# Redesigning a minibinder against a Timema peptidoglycan-recognition protein

Target, the Timema peptidoglycan-recognition protein: MNVPVPYILIHHTYIPKSCNTSSSCVAAMQSMQNHHKDRLGWNDIGYNFAVGGDGHVYEGRGWDIVGAHSPSFNNISIGICLIGDYTSELPSTTMLNLTMELLRCATSRGSVQTDYKLLGHRQVRDTQCPGDVLFEEIKKWEHWDPYLNIIPRS

Starting binder: KKYRVLLKDKDGKIHEVILESLDDTITESTALSMIYMGDGLAYEVVRQHPDLDYDDIEEVEVEKIN

Folding the sequences together gives this model.
């Protein structure tokens, strides 16, 4: 991956649903990795990192390996997913704080550009990801970019 | 763009989803990735077939119908 990258994309998993214990979040991570590797033929889980409701950040592909989370953006972004369905509920304060700490870590270690842009997945694809409630929350965050929008296909 | 998506489960039952999308390049492989990545199609699968377990999906067929 050509580090530093210009983007961070926020996802939710949608399924698996949120997890609030270490055992359930580990199981969610293993289930996603198995589906991505075994059913999609990928080398690893598609996300770079995941954030669990158990208070942990989980490493997917990590800082240096190109993700498989958003066509056209994989090689220019870090993909972070919050485990759960955030269509109609907000992630816990713990999850939101962990996500913001992960963003700060990305900057301080030089994985992303200092002027990187934060995007919700729906801004670059025809999807409801990362869920309406989570999307409205990330719009309040410092690096969120309102100017990138899906280009309609006719 | 409209797609007819057929999901075959482990019991051989066929579940149909009609998906409208701005994406004009949806194939069987991209449909399956949408399901496992919580992407566009996944929301219609859950809405139209709330009892379908993702672990039970064995095959996916996609036909563009508009």

All structures and binding effects here are computational predictions, not experimental measurements.

## Trial 1: S21T and Y36F

With S21T and Y36F in the binder, predicted affinity increases. On the second strand, T21 keeps serine's hydrogen bond to target D126. In the first helix, F36 gives up tyrosine's hydrogen bond to target R39 but still rests against H35, R39 and L40. Elsewhere, binder D23 gains a salt bridge to target R125, and binder G40 loses its backbone bond to T127. Neither replacement can be credited alone, and the pair becomes the parent.

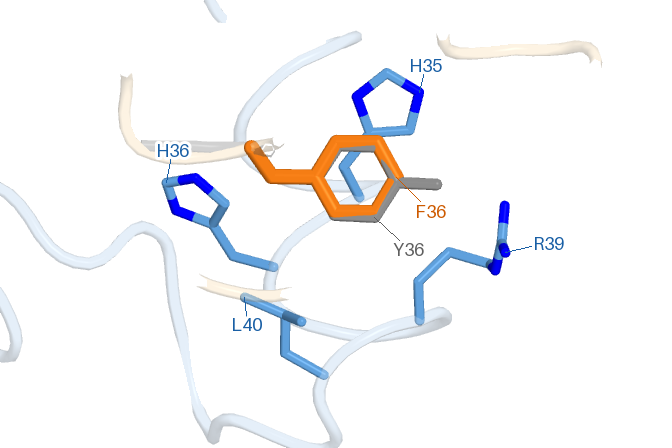
Y36F beside target H35, H36, R39 and L40, with the old side chain gray, the new one orange and target residues blue. In every panel, a dashed line is a polar contact in that particular model; the text goes by what most predictions agree on, which may be fewer bonds.

## Trial 2: Y43E and D55F

Y43E with D55F is predicted to be damaging. In the binder's second helix, Y43 hydrogen-bonds to target H12 and the C129 backbone; glutamate bonds instead to T127 and the Q128 backbone. Loop residue 55 trades a hydrogen bond to target H35 for packing against I15 and H35. Either exchange could be responsible, and the parent stays.

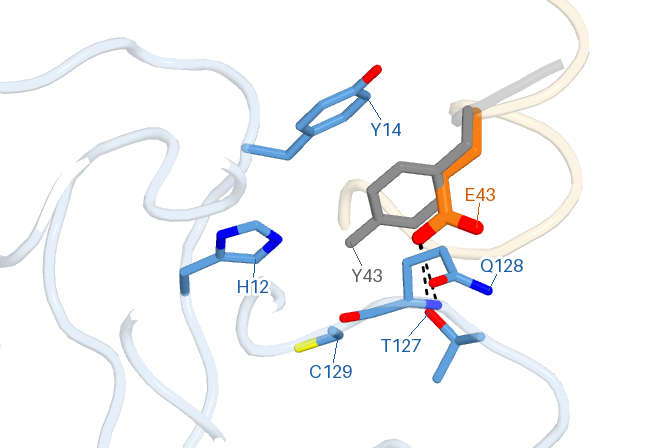
Y43E among target H12, Y14, T127, Q128 and C129.

## Trial 3: L32F

Computed binding goes down with L32F. Leucine in the binder's first helix nestles against target R39 and L40, whereas phenylalanine only grazes them. The rigid ring probably fits this spot less well, so leucine is kept.

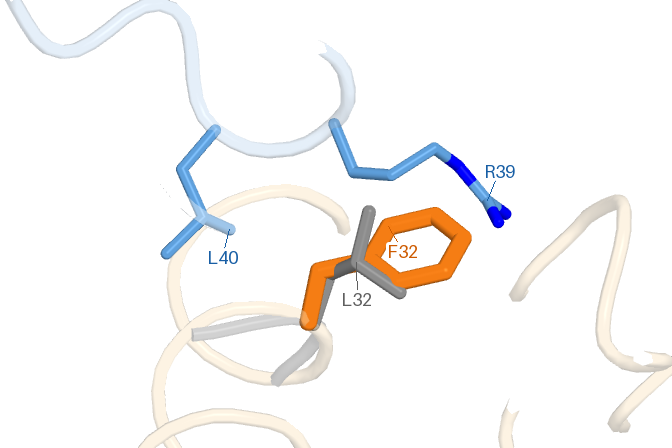
L32F next to target R39 and L40.

## Trial 4: S33A and F36Y

S33A with F36Y is predicted to be tolerated, scoring about level with the parent. Alanine lies against target L40 and W42 as serine does, suggesting that a small side chain suffices. Y36 regains the hydrogen bond to target R39 but loses a backbone bond to H36. Neither replacement is adopted.

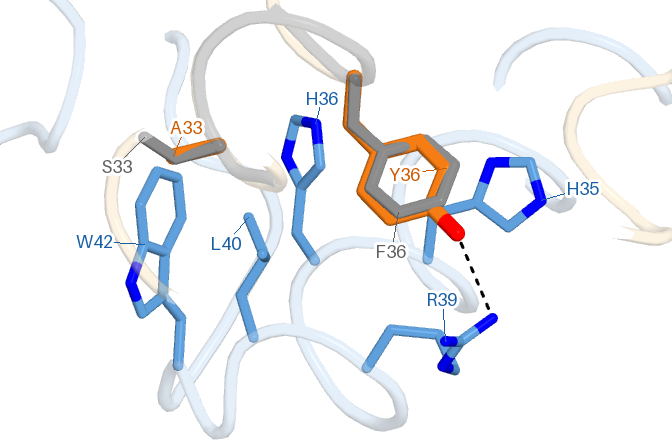
F36Y and S33A with target H35, H36, R39, L40 and W42.

## Trial 5: D23F

The modelled interaction gets stronger with D23F. This binder loop residue gives up its salt bridge to target R125 and instead packs against R125, D126, R153 and S154. Neighbouring D24 now touches target R153 and forms a backbone-to-backbone hydrogen bond with it, although binder K1 comes close to that like-charged arginine. Engaging the target's C-terminal tail plausibly outweighs the lost ion pair. This becomes the parent.

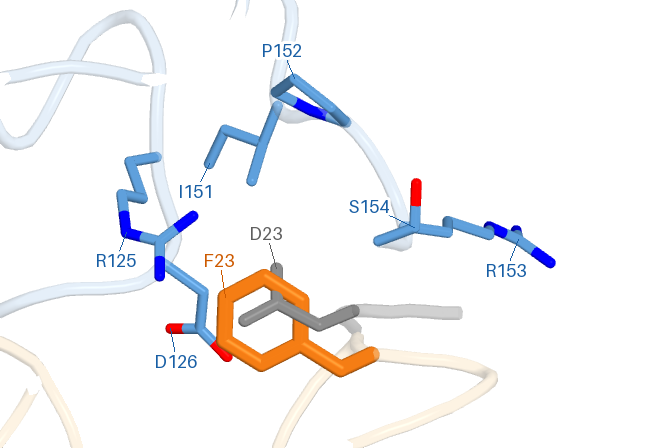
D23F with target R125, D126 and I151 through S154.

## Trial 6: L22K and F23E

The L22K and F23E variant scores below the parent. Lysine keeps the binder loop's contacts with target D126 but loses leucine's packing on I151. Glutamate forms a salt bridge to R125, while the ring's packing and binder D24's hold on R153 disappear. Releasing the target's tail may be the cost, and the pair is dropped.

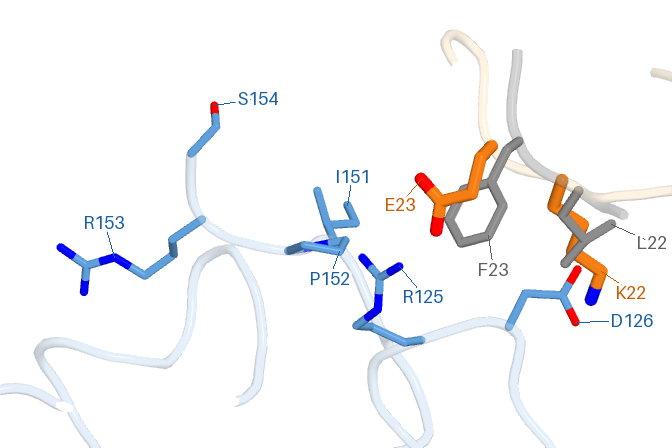
F23E and L22K with target R125, D126 and I151 through S154.

## Trial 7: L22K and Y54I

Pairing L22K with Y54I leaves predicted affinity about the same. K22 again holds target D126 without touching I151, and isoleucine replaces tyrosine against target I15. The I151 contact therefore looks dispensable, and binder position 54 may not need a ring. The parent is unchanged.

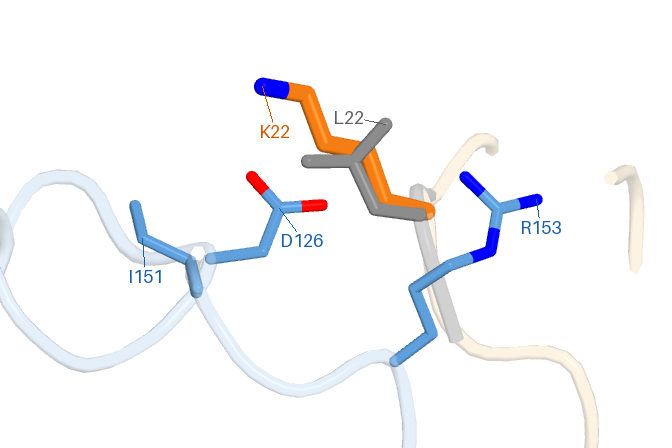
L22K near target D126, I151 and R153.

## Trial 8: F23E and H49F

Computed binding holds roughly steady with F23E and H49F. Binder E23 only brushes target R125 and D126, and D24 again lets go of R153. Loop position 49 has no lasting target contact as either residue. The contacts do not explain why losing F23 costs nothing here, which cautions against blaming F23E alone for trial 6. The parent stays.

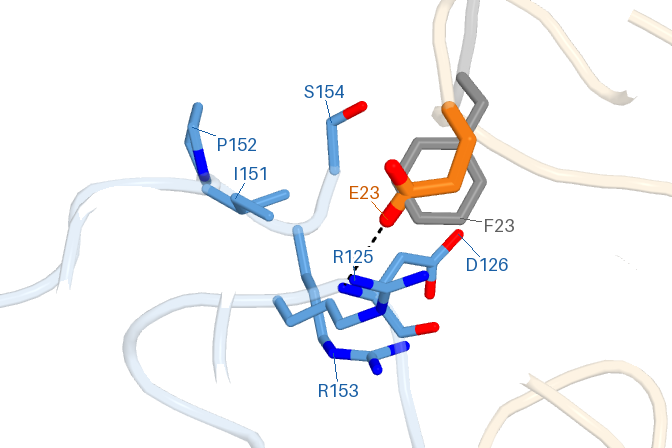
F23E with target R125, D126 and I151 through S154.

## Trial 9: L22Y and V46I

Predicted affinity decreases sharply with L22Y and V46I. Binder Y22 still touches target D126 but loses the backbone hydrogen bond to it, along with the I151 contact, and F23 leaves R153 and S154. In the second helix, I46 adds target I15 to valine's contact with Y14. The bulky tyrosine may displace its loop, though isoleucine could also contribute. Both are discarded.

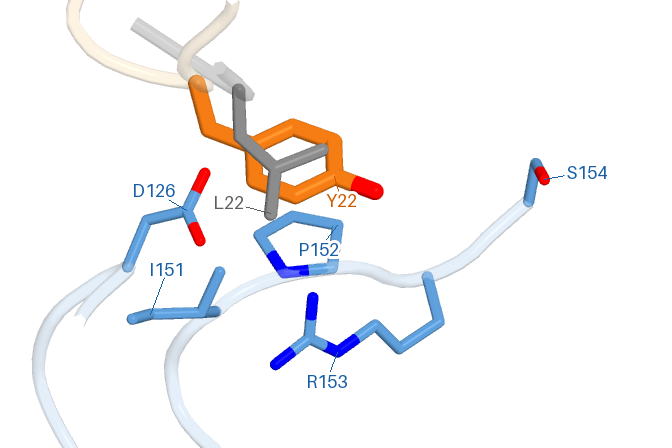
L22Y with target D126 and I151 through S154.

## Trial 10: K1Q and E58L

Together, K1Q and E58L are predicted to be tolerated, without a gain. Glutamine removes the binder's positive side chain near target R153, and binder D24 gains a salt bridge to that arginine. On the third strand, L58 bonds to target R39 through its backbone, where glutamate had little contact. These tidier contacts bring no evident benefit, so the parent remains.

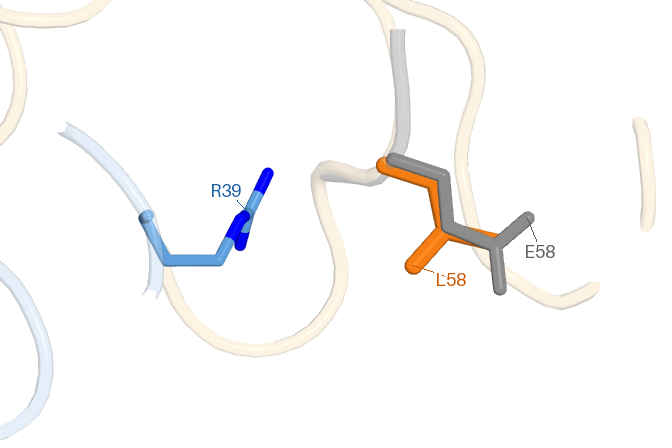
E58L beside target R39.

## Trial 11: D55V

D55V is predicted to be severely damaging. Aspartate in this binder loop hydrogen-bonds to target H35, but the valine variant yields no reliable bound structure, so its contacts cannot be read. A branched, nonpolar side chain may suit the loop or its polar neighbour poorly. Aspartate stays.

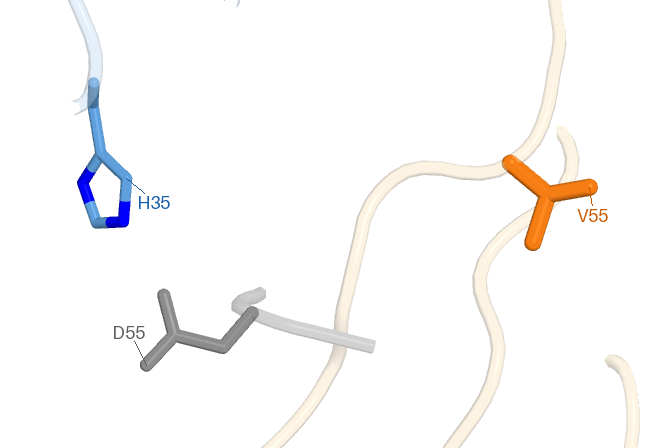
D55V near target H35, with the variant laid onto the parent's pose.

## Trial 12: F36Y

On its own, F36Y scores about the same as the parent. Tyrosine keeps the packing on target H35, R39 and L40 and the backbone bond to H36, and adds a hydrogen bond to R39. The ring thus seems to matter more than the hydroxyl, hinting that S21T contributed in trial 1. F36 is retained.

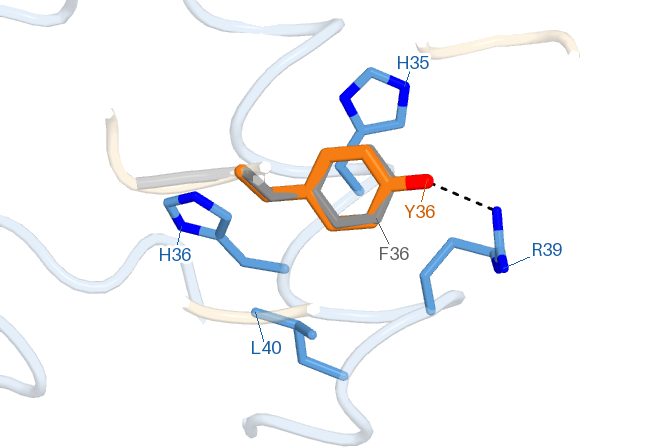
F36Y among target H35, H36, R39 and L40.

## Trial 13: L19Y and D55S

Computed binding goes up with L19Y and D55S. On the binder's second strand, Y19 just reaches target D126, where leucine had no steady contact. S55 loses the hydrogen bond to target H35 and only skims H35 and R39, while binder Y54 now packs on H35. These modest shifts do not single out a cause, but they suggest that the lost bond alone does not explain D55V. The pair is carried forward as the parent.

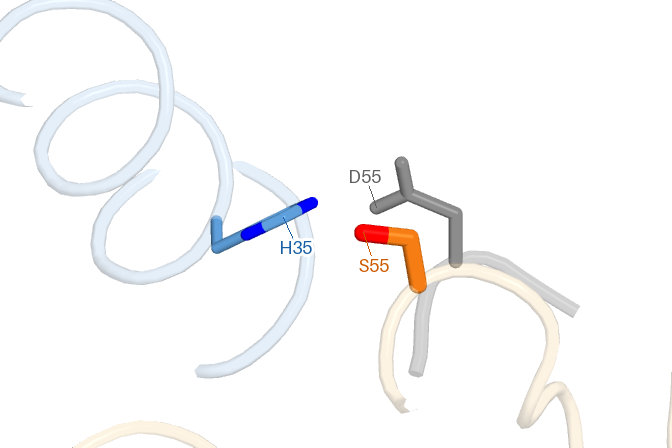
D55S next to target H35.

## Trial 14: S55D and E58D

The modelled interaction is essentially unchanged by S55D with E58D. Binder D55 restores the hydrogen bond to target H35, and D58 keeps the backbone bond to R39, which needs no particular side chain. Position 55 appears to accept either small polar residue, so L19Y may account for the previous gain. The parent stays.

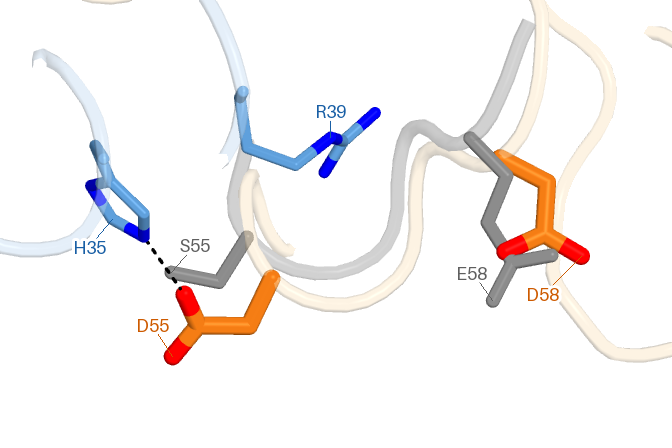
S55D and E58D with target H35 and R39.

## Trial 15: D24Y and F36E

With D24Y and F36E, the design scores far below the parent, and no dependable complex is predicted. In the parent, binder D24 holds target R153 through a salt bridge, packing and a backbone bond, while F36 covers H35, R39 and L40. Removing the charge from one site or the ring from the other could each be costly. Neither replacement is kept.

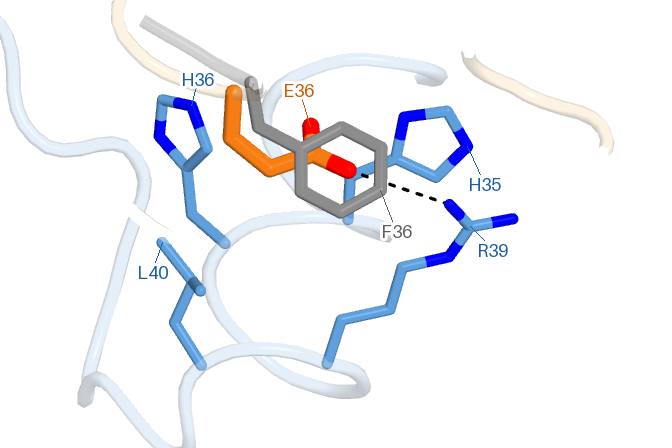
F36E among target H35, H36, R39 and L40.

## Trial 16: D39E

The modelled interaction gets weaker with D39E. The longer side chain in this binder loop keeps the salt bridge to target R125, but exchanges its packing there and its hydrogen bond to T127 for contacts with H121. Binder M37 also loses its backbone bond to target Y47. Since the charge is the same, reach probably matters, and aspartate is retained.

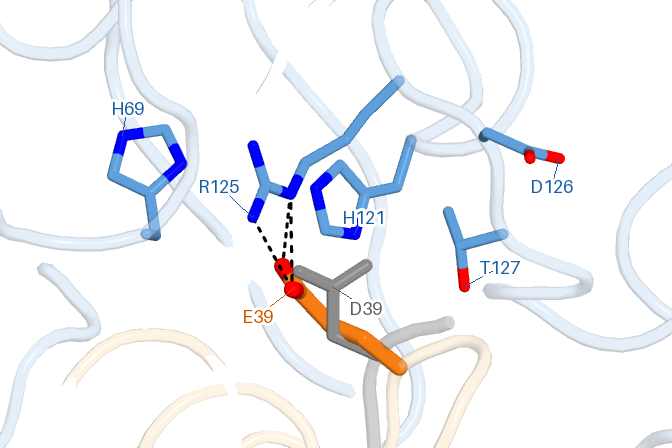
D39E with target H69, H121, R125, D126 and T127.

## Trial 17: Y43F and V46I

Computed binding goes down steeply with Y43F and V46I, leaving no trustworthy pose. Phenylalanine lacks the hydroxyl available to binder Y43 for bonding with target H12 and the C129 backbone, and isoleucine adds bulk where V46 meets target Y14. Both replacements of Y43 accompany predicted losses, as does V46I both times, but none is tested alone. The parent stays.

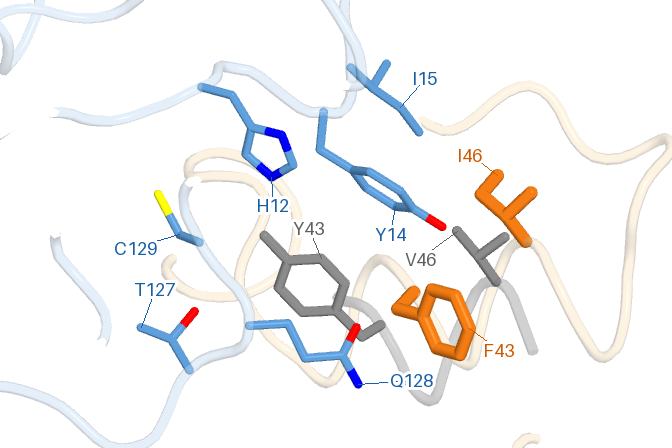
Y43F and V46I with target H12, Y14, I15, T127, Q128 and C129.

## What the target wants from a binder

The best design comes from trial 13, carries L19Y, S21T, D23F, Y36F and D55S, and is predicted to bind far better than the start.

Final binder: KKYRVLLKDKDGKIHEVIYETLFDTITESTALSMIFMGDGLAYEVVRQHPDLDYSDIEEVEVEKIN

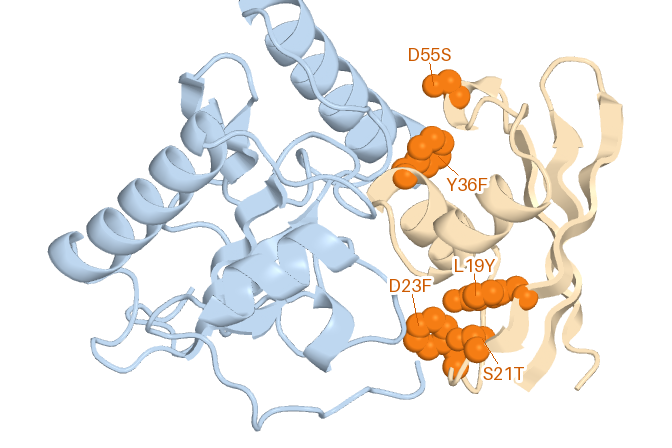
The final complex, with the target pale blue, the binder pale orange and side chains that differ from the start as orange spheres.

Around target D126 and the C-terminal tail, the predictions favor a hydrogen-bonding threonine at binder position 21, an intact backbone bond from 22 and phenylalanine at 23. D24 pairs with target R153, and tyrosine at 19 may help.

Against target H35, R39, L40 and W42, they favor an aromatic ring at binder position 36, a small residue at 33 and leucine over phenylalanine at 32. Binder M37 sits among target H36, W42, Y47 and H69, though it is never varied.

Elsewhere, they favor the short acid D39 facing target R125 and T127, Y43 reaching target H12 and C129, V46 against target Y14, and serine or aspartate at binder position 55. Positions 54 and 58 appear more permissive.

The clearest replacements to avoid are L32F, D39E and D55V, each predicted to be damaging alone. L22Y, D24Y, F36E, Y43E, Y43F, V46I and D55F are suspect, but appear only in pairs.